Substitutions in a minibinder against a STAS domain-containing protein

The target was a STAS domain-containing protein from Mycobacteriaceae.

Target sequence: MTETLLCSSPLHAETTFSMPLSKPNRDLARLDTHWMQSSVAIVSARGEIDTTNASILTAYSLASLARCRGLVLDLACLQFFGAAGFSALCKISVRCAHAGIAWALVPGDAVSLLLRIGDPDGLLPAVDTVSAALVSLKSSASEAGQPEKPCGIGDMG

Starting binder sequence: SPYRTVVYFLVEQNPSDKFMEKILGRFTLEDLEGMYRYAREEMPDTPRIRKILANLRKAIAKKR

Here is the predicted structure of the unmutated complex.
């Protein structure tokens, strides 16, 4: 009787409480950003990355690209990192290359084992520590701001 | 456990036995044994897990 009119509306129920706008599983992982040297973002993740929250990792990391010349993705404290997480790393890699932004990955134990399967040739810029990552970004500083873009993009749509 | 990550990846990707042999050859004996214990103790008894366990036993035997 009353249960179908007032309380059964999903939109109404979601607006009566301070809930997240979407229902991503952000509680599985905590993401933080620390800014170094005014232009390097260190994005850290703790907890678990799976299919329910890998897009949050991607979006969070890419949100920093507009303001940074370098990105460190610190995954050393992750307890779990599924295949969707690996896809997020690939997307981040492509976007950093397209934007001309140097980046480095600190994978930790869990992600390192996965990289032996998904990145056996070592194409992702994995390093052991955040300190090593920062050093690697200094070595790459001359590569930042590359104006290259795929051929044909400048053509009429 | 870091082994959860790898075991779940293998379940999700379900590689062929040939490709799994190639993959597992990249790991140390210690890591293969850790993956085996995790898969046996923590994962459900499914055809994919049985396939992974069988391939892990073969890889462990090769490293010993």
């Amino acid at each position: 009787m009353t249960e179908t009119l007032l309380c059964s509306s999903p939109l109404h129920a979601e607006t009566t409480f301070s809930m997240p706008l979407s229902k991503p599983n952000r509680d599985l992982a905590r993401l933080d950003t620390h800014w170094m040297q005014s232009s390097v973002a260190i994005v850290s993740a703790r907890g678990e990355i799976d299919t329910t929250n890998a897009s949050i990792l991607t979006a969070y990391s890419l949100a920093s690209l507009a303001r940074c010349r370098g990105l460190v993705l610190d995954l050393a404290c992750l307890q779990f990192f599924g295949a969707a997480g690996f896809s997020a790393l690939c997307k981040i890699s492509v976007r950093c290359a397209h934007a001309g932004i140097a980046w480095a990955l600190v994978p930790g134990d869990a992600v390192s084992l996965l990289l032996r399967i998904g990145d056996p040739d070592g194409l992702l810029p994995a390093v052991d520590t955040v300190s090593a990552a920062l050093v690697s970004l200094k070595s790459s500083a001359s590569e930042a701001g590359q104006p290259e873009k795929p051929c044909g993009i400048g053509d009429m749509g | 456990s870091p082994y959860r990550t790898v075991v779940y990846f293998l379940v999700e990707q379900n590689p062929s036995d040939k490709f799994m042999e190639k993959i597992l050859g990249r790991f140390t004996l210690e890591d293969l044994e850790g993956m085996y214990r995790y898969a046996r103790e923590e994962m459900p008894d499914t055809p994919r897990i049985r396939k992974i366990l069988a391939n892990l036993r073969k890889a462990i035997a090769k490293k010993r």

All structures and outcomes here were computed, and none was measured in an experiment.

The first candidate changed the binder's valine 6 to methionine, glutamine 13 to asparagine and isoleucine 23 to lysine, which appeared highly detrimental to predicted binding. In helix 1, Met6 reached beyond target Leu113 to Leu114 and Ile117, while Asn13, like the glutamine, only grazed target Ala83. In helix 2, Ile23 had rested against target Ile117, but Lys23 found no lasting partner. Putting a charge beside this hydrophobic patch may have been costly, though the substitutions were not tested separately. The starting design remained the current lead.

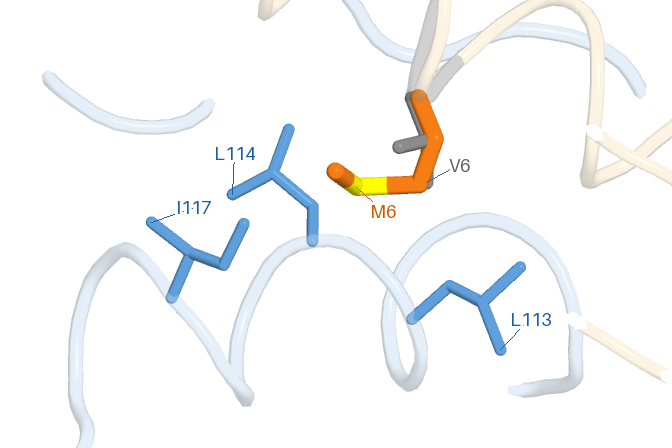
Valine 6 to methionine beside target Leu113, Leu114 and Ile117, with the old side chain gray, the new one orange and target residues blue. Only one of the repeated predictions is pictured each time, with dashes for its possible hydrogen bonds; the description keeps to bonds found in a majority of the models.

The candidate with phenylalanine 9 to tyrosine, methionine 20 to leucine and arginine 64 to glutamine, modelled with the target, was seemingly a stronger binder. Tyr9 in helix 1 covered target Ala83, Leu114 and Ile117 just as the phenylalanine had, and positions 20 and 64 had no stable target contact before or after. Binder Leu10 gained contact with target Ile117, while binder Arg26 lost its hydrogen bond to that residue's backbone. These shifts did not clearly explain the gain. All three substitutions were carried forward.

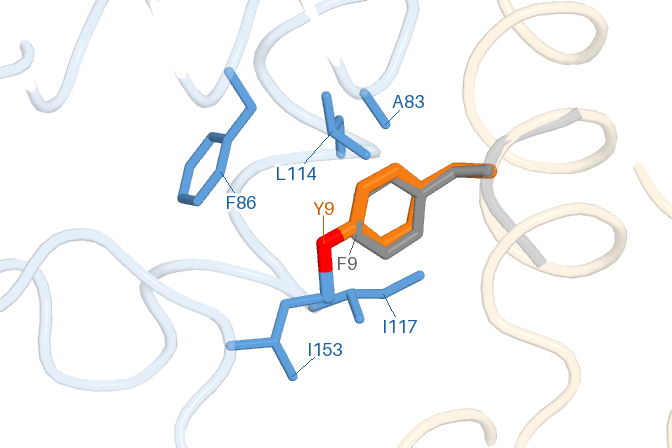
Phenylalanine 9 to tyrosine among target Ala83, Phe86, Leu114 and Ile117.

With tyrosine 3 to methionine and arginine 4 to aspartate, the binder was predicted to perform far worse than the current lead. In helix 1, Tyr3 had lain against target Leu113, and Arg4 had formed a salt bridge with target Glu48 while leaning on Phe80. The candidate could not be placed reliably on the target and was dropped. An aspartate facing Glu48 would plausibly have turned attraction into repulsion.

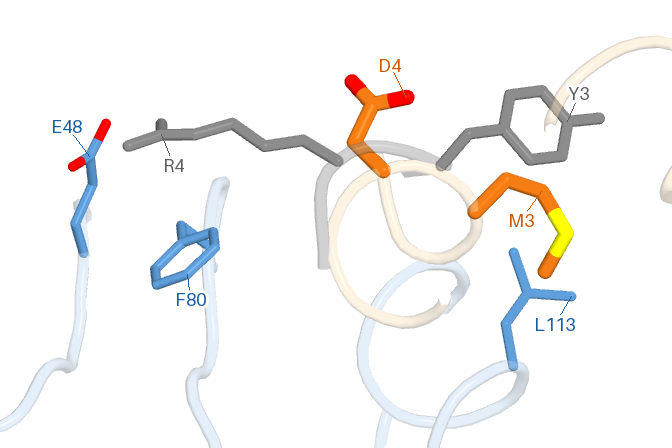
Arginine 4 to aspartate and tyrosine 3 to methionine, overlaid on the earlier pose, with target Glu48, Phe80 and Leu113.

Introducing proline 2 to arginine and arginine 4 to glutamine sharply lowered predicted binding. Pro2 had sat against target Asp109 and Ala110 at the start of helix 1, whereas Arg2 only brushed Asp109 and Leu113. Gln4 still touched target Phe80 but, being neutral, could not keep the salt bridge to Glu48. Either loss could have mattered, and neither substitution was kept.

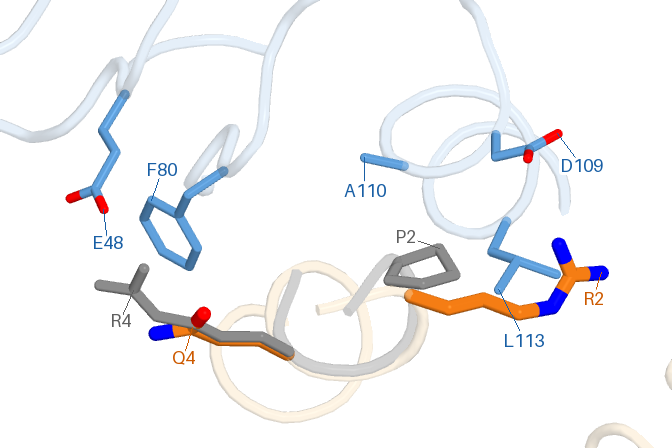
Proline 2 to arginine and arginine 4 to glutamine near target Glu48, Phe80, Asp109, Ala110 and Leu113.

Binding was next computed for arginine 26 to tyrosine with aspartate 31 to leucine, which hurt it badly. Arg26 in helix 2 had hydrogen bonded to the backbone of target Arg116 and lain against that residue and Pro120. Asp31 in helix 3 had touched target Leu113. No trustworthy arrangement of the complex emerged, so the new contacts were unknown. A rigid ring may have been a poor replacement for arginine's flexible hydrogen bond donor. The current lead stood.

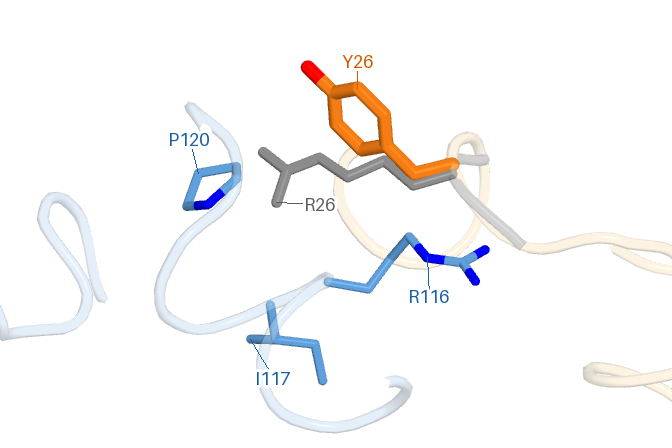
Arginine 26 to tyrosine, overlaid on the earlier pose, with target Arg116, Ile117 and Pro120.

Threonine 5 to valine with tyrosine 8 to isoleucine appeared strongly detrimental to modelled binding. Val5 preserved helix 1's contact with target Ala110 and Leu114 but lost the packing and backbone hydrogen bond at Phe81. Ile8 still met target Phe80. New contacts from binder Arg4 to the target's Gln79 backbone and from binder Tyr9 to target Phe86 did not compensate. Valine resembles threonine in shape but lacks its hydroxyl, making that group a likely factor, alongside the ring lost at position 8. The pair was discarded.

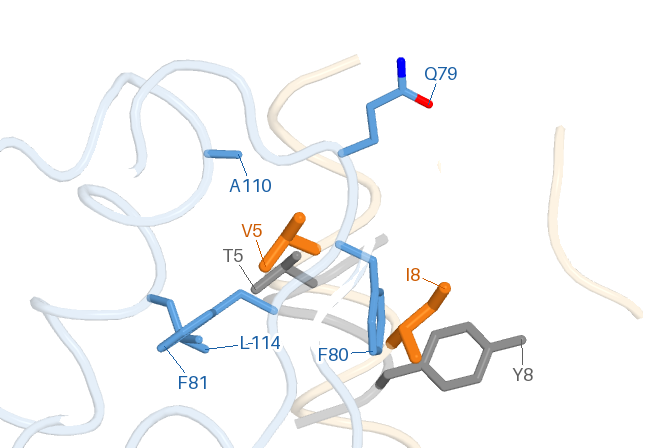
Threonine 5 to valine and tyrosine 8 to isoleucine beside target Gln79, Phe80, Phe81, Ala110 and Leu114.

The candidate carrying phenylalanine 19 to lysine and methionine 35 to isoleucine was modelled as a stronger binder. Phe19 in helix 2 had touched Asp155, Met156 and Gly157 at the target's C-terminus, and Lys19 gave this up. Position 35 in helix 3 had no persistent target contact in either form. Elsewhere, binder Pro2 gained target Leu113, binder Arg26 moved a hydrogen bond from the backbone of target Arg116 to that of Ile117, and binder Thr5 and Leu10 lost some packing. The contacts offered no clear reason for the improvement. This candidate became the current lead.

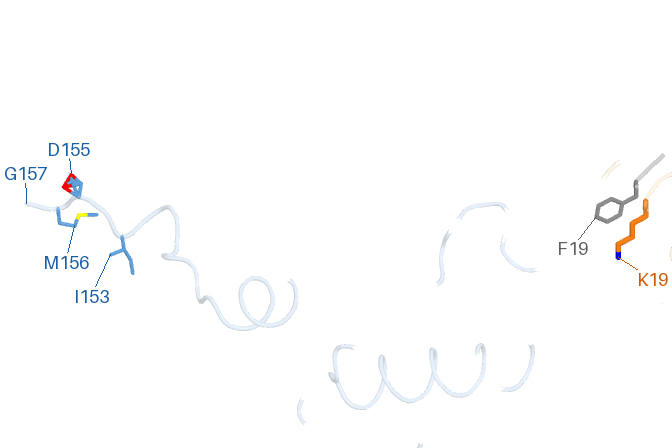
Phenylalanine 19 to lysine with target Ile153, Asp155, Met156 and Gly157.

Against the target, the form with proline 2 to lysine, isoleucine 23 to arginine and aspartate 31 to serine performed much worse in prediction than the current lead. Lys2 retained target Asp109 and Leu113 but lost Ala110. Arg23 still reached target Ile117, and Ser31 barely met Leu113, where the aspartate had packed. Each substitution made the binder more positive, which may have been unfavorable near target Arg116. None was retained.

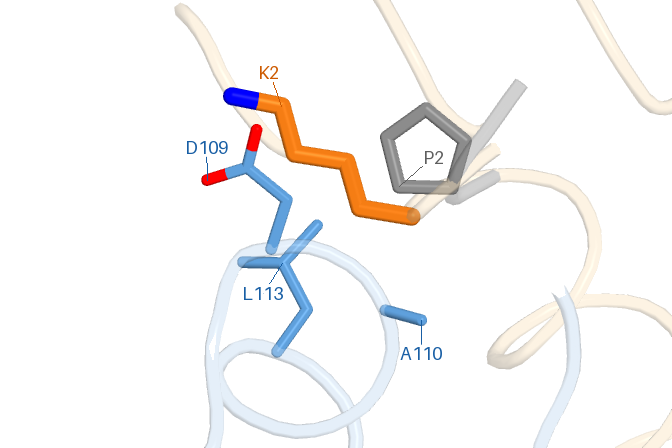
Proline 2 to lysine beside target Asp109, Ala110 and Leu113.

Introducing tyrosine 8 to aspartate and tyrosine 9 to phenylalanine greatly reduced expected binding. Phe9 held the same contacts with target Ala83, Leu114 and Ile117, but Asp8 scarcely reached target Phe80, against which Tyr8 had rested. Position 8 was the likelier cause, since a short, charged side chain offers little surface to an aromatic ring. The current lead was unchanged.

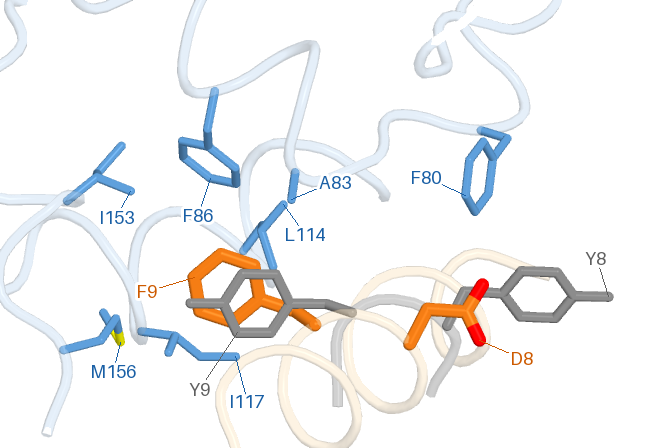
Tyrosine 8 to aspartate and tyrosine 9 to phenylalanine near target Phe80, Ala83, Leu114 and Ile117.

Binding was modelled for glutamate 12 to tyrosine, arginine 26 to isoleucine and phenylalanine 27 to tyrosine, which together hurt it severely. Tyr12 lost the glutamate's marginal contact with target Ala83. Ile26 kept a hydrogen bond from its own backbone to target Arg116 and lay against Arg116 and Ile117, but lost the bond to the Ile117 backbone and the contact with Pro120. In the adjoining loop, Tyr27 preserved the phenylalanine's packing and added a hydrogen bond to the backbone of target Leu113. Losing arginine's reach, or burying a hydroxyl, may have outweighed that addition. The candidate was set aside.

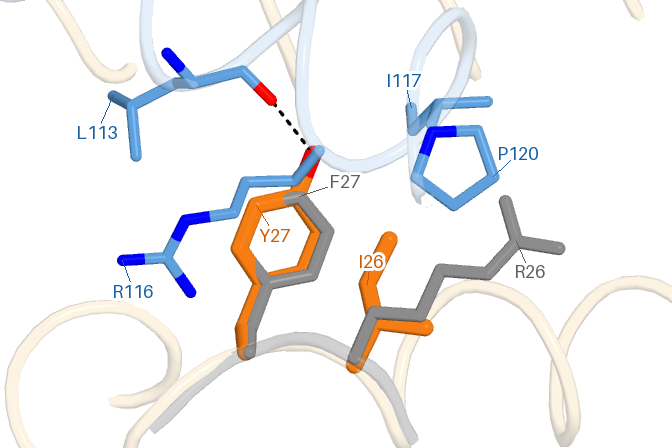
Phenylalanine 27 to tyrosine and arginine 26 to isoleucine with target Leu113, Arg116, Ile117 and Pro120.

Proline 2 to tyrosine, arginine 4 to leucine and threonine 5 to tryptophan appeared very damaging to predicted binding. The candidate had no dependable position on the target and was not kept. Leucine could not have reproduced the salt bridge to target Glu48, and bulky rings may have crowded the region around target Ala110, where the compact Pro2 and Thr5 had both fitted.

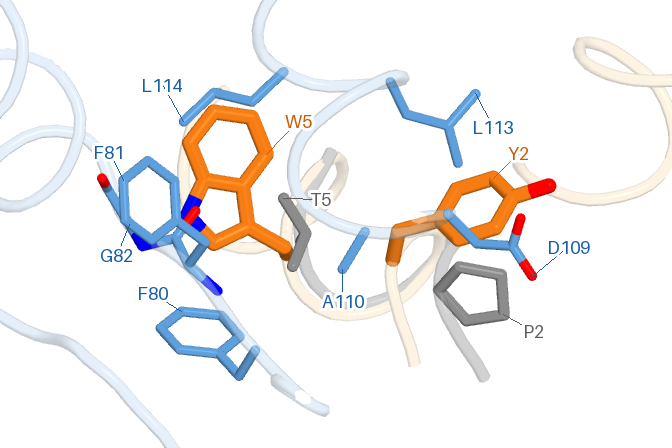
Threonine 5 to tryptophan and proline 2 to tyrosine, overlaid on the earlier pose, with target Phe81, Asp109, Ala110, Leu113 and Leu114.

The candidate with proline 2 to lysine, tyrosine 8 to phenylalanine and phenylalanine 27 to tryptophan seemed a far weaker binder in the modelled complex. Lys2 again lost target Ala110, while Phe8 stayed against Phe80. Trp27 kept target Arg116 and Ile117 but left Leu113, and neighboring binder Arg26 lost its hold on the target's Ile117 backbone and Pro120. The larger ring may have unsettled this region. Gains elsewhere, including a backbone hydrogen bond between binder Ser1 and target Gln79, were not enough, and the current lead stayed.

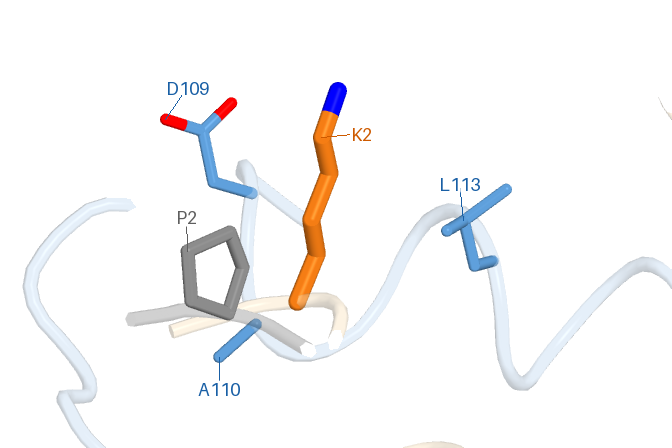
Proline 2 to lysine with target Asp109, Ala110 and Leu113.

The form with threonine 5 to serine and tyrosine 9 to phenylalanine was predicted to perform on a par with the current lead. Ser5 traded packing against target Ala110 and Leu114 for Phe80, but kept the hydrogen bond to the Phe81 backbone. Set beside the valine candidate, this suggested that the hydroxyl mattered more than threonine's methyl group. Phe9 covered the same target residues as Tyr9. The substitutions were not adopted.

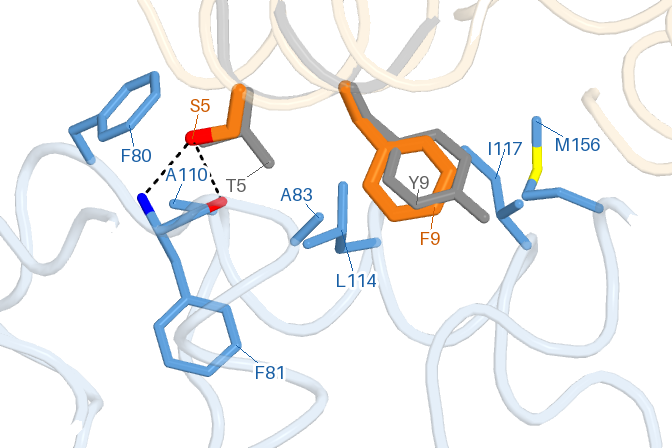
Threonine 5 to serine and tyrosine 9 to phenylalanine, with the old binder overlaid on the new pose, near target Phe80, Phe81, Ala83, Ala110, Leu114 and Ile117.

Introducing tyrosine 9 to phenylalanine, lysine 51 to leucine and arginine 57 to glutamate left predicted binding essentially intact. Phe9 again lay against target Ala83, Leu114 and Ile117, and the helix 4 positions, 51 and 57, made no lasting target contact before or after. The backbone of binder Arg26 lost its hydrogen bond to target Arg116 without evident cost. The hydroxyl of Tyr9 again looked dispensable, but the current lead was retained.

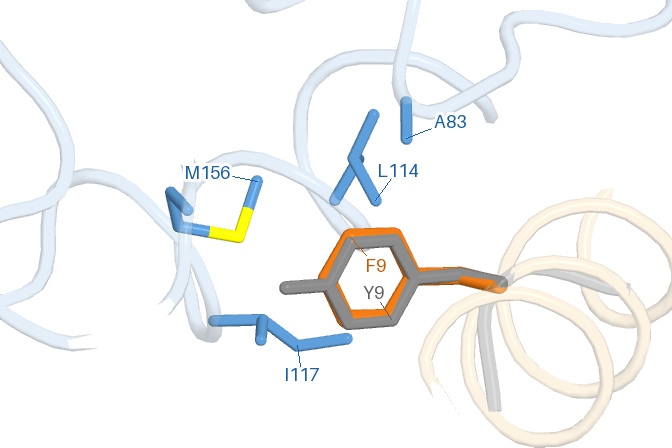
Tyrosine 9 to phenylalanine among target Ala83, Leu114, Ile117 and Met156.

Binding was computed for valine 6 to leucine, tyrosine 8 to glutamate and arginine 26 to histidine, which hurt it greatly. Val6 had touched target Leu113, Tyr8 had met Phe80, and Arg26 had engaged Arg116, Ile117 and Pro120. The new complex was too uncertain for its contacts to be read. An acid at position 8 and a shorter side chain at 26 may have weakened both ends of the interface. The candidate was dropped.

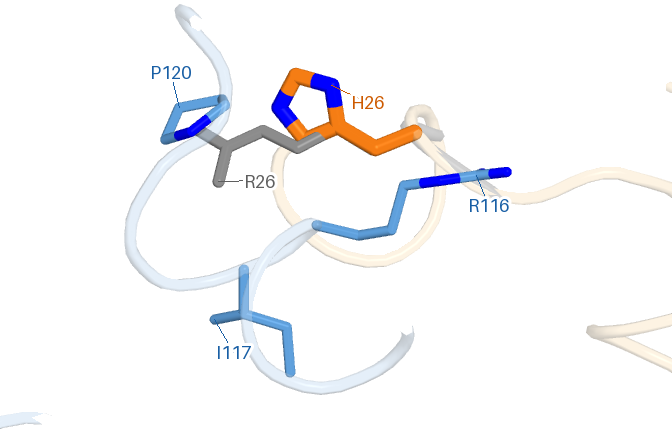
Arginine 26 to histidine, overlaid on the earlier pose, with target Arg116, Ile117 and Pro120.

Arginine 4 to isoleucine with phenylalanine 27 to glutamate appeared highly detrimental to computed binding. No reliable placement was found, and the pair was not kept. Isoleucine removed the charge that had paired with target Glu48, and glutamate replaced a ring that had covered target Leu113, Arg116 and Ile117. A carboxylate probably suited that largely nonpolar surface poorly, even with an arginine nearby.

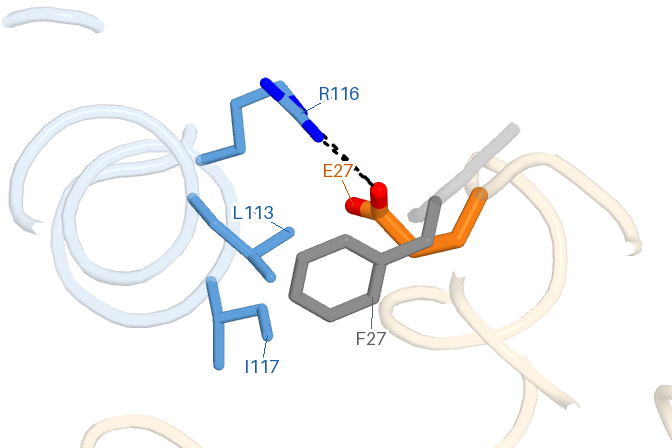
Phenylalanine 27 to glutamate beside target Leu113, Arg116 and Ile117.

The best design overall came from the seventh candidate. It combined phenylalanine 9 to tyrosine, phenylalanine 19 to lysine, methionine 20 to leucine, methionine 35 to isoleucine and arginine 64 to glutamine. It was predicted to bind far better than the starting design, with a confidently modelled interface, although no single substitution could be credited.

Final binder sequence: SPYRTVVYYLVEQNPSDKKLEKILGRFTLEDLEGIYRYAREEMPDTPRIRKILANLRKAIAKKQ

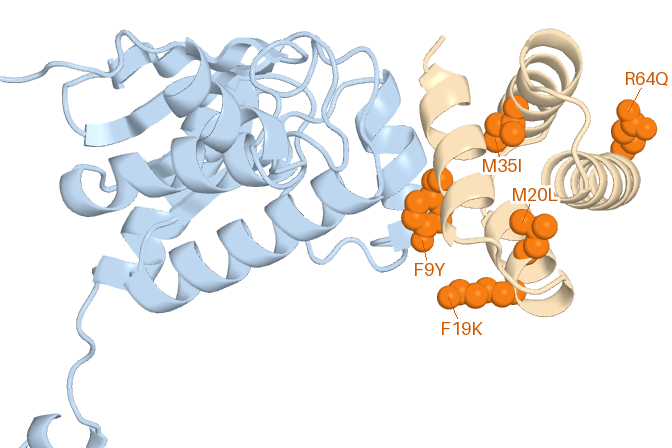
The whole final complex, with the target pale blue, the binder pale orange and side chains that differ from the start as orange spheres.

The predictions favored a binder that covered the target's hydrophobic surface at Ala110, Leu113, Leu114 and Ile117 and made polar contacts around it. On helix 1, that meant a compact proline at position 2, arginine at 4 for target Glu48, and a small hydroxyl side chain at 5 for the target's Phe81 backbone. It also meant an aromatic ring at 8 against target Phe80 and either tyrosine or phenylalanine at 9, with binder Tyr3 and Val6 resting on target Leu113. Further along the binder, the favored residues were a hydrophobic isoleucine at 23, arginine at 26 for the target backbone around Ile117, phenylalanine at 27 and aspartate at 31.

Because substitutions always came in groups, these preferences were inferences. The predictions argued against removing either interface arginine, placing acids at 8 or 27 or positive charges at 23, and enlarging positions 2, 5 or 27. They favored preserving the chemistry of this core while varying positions outside it.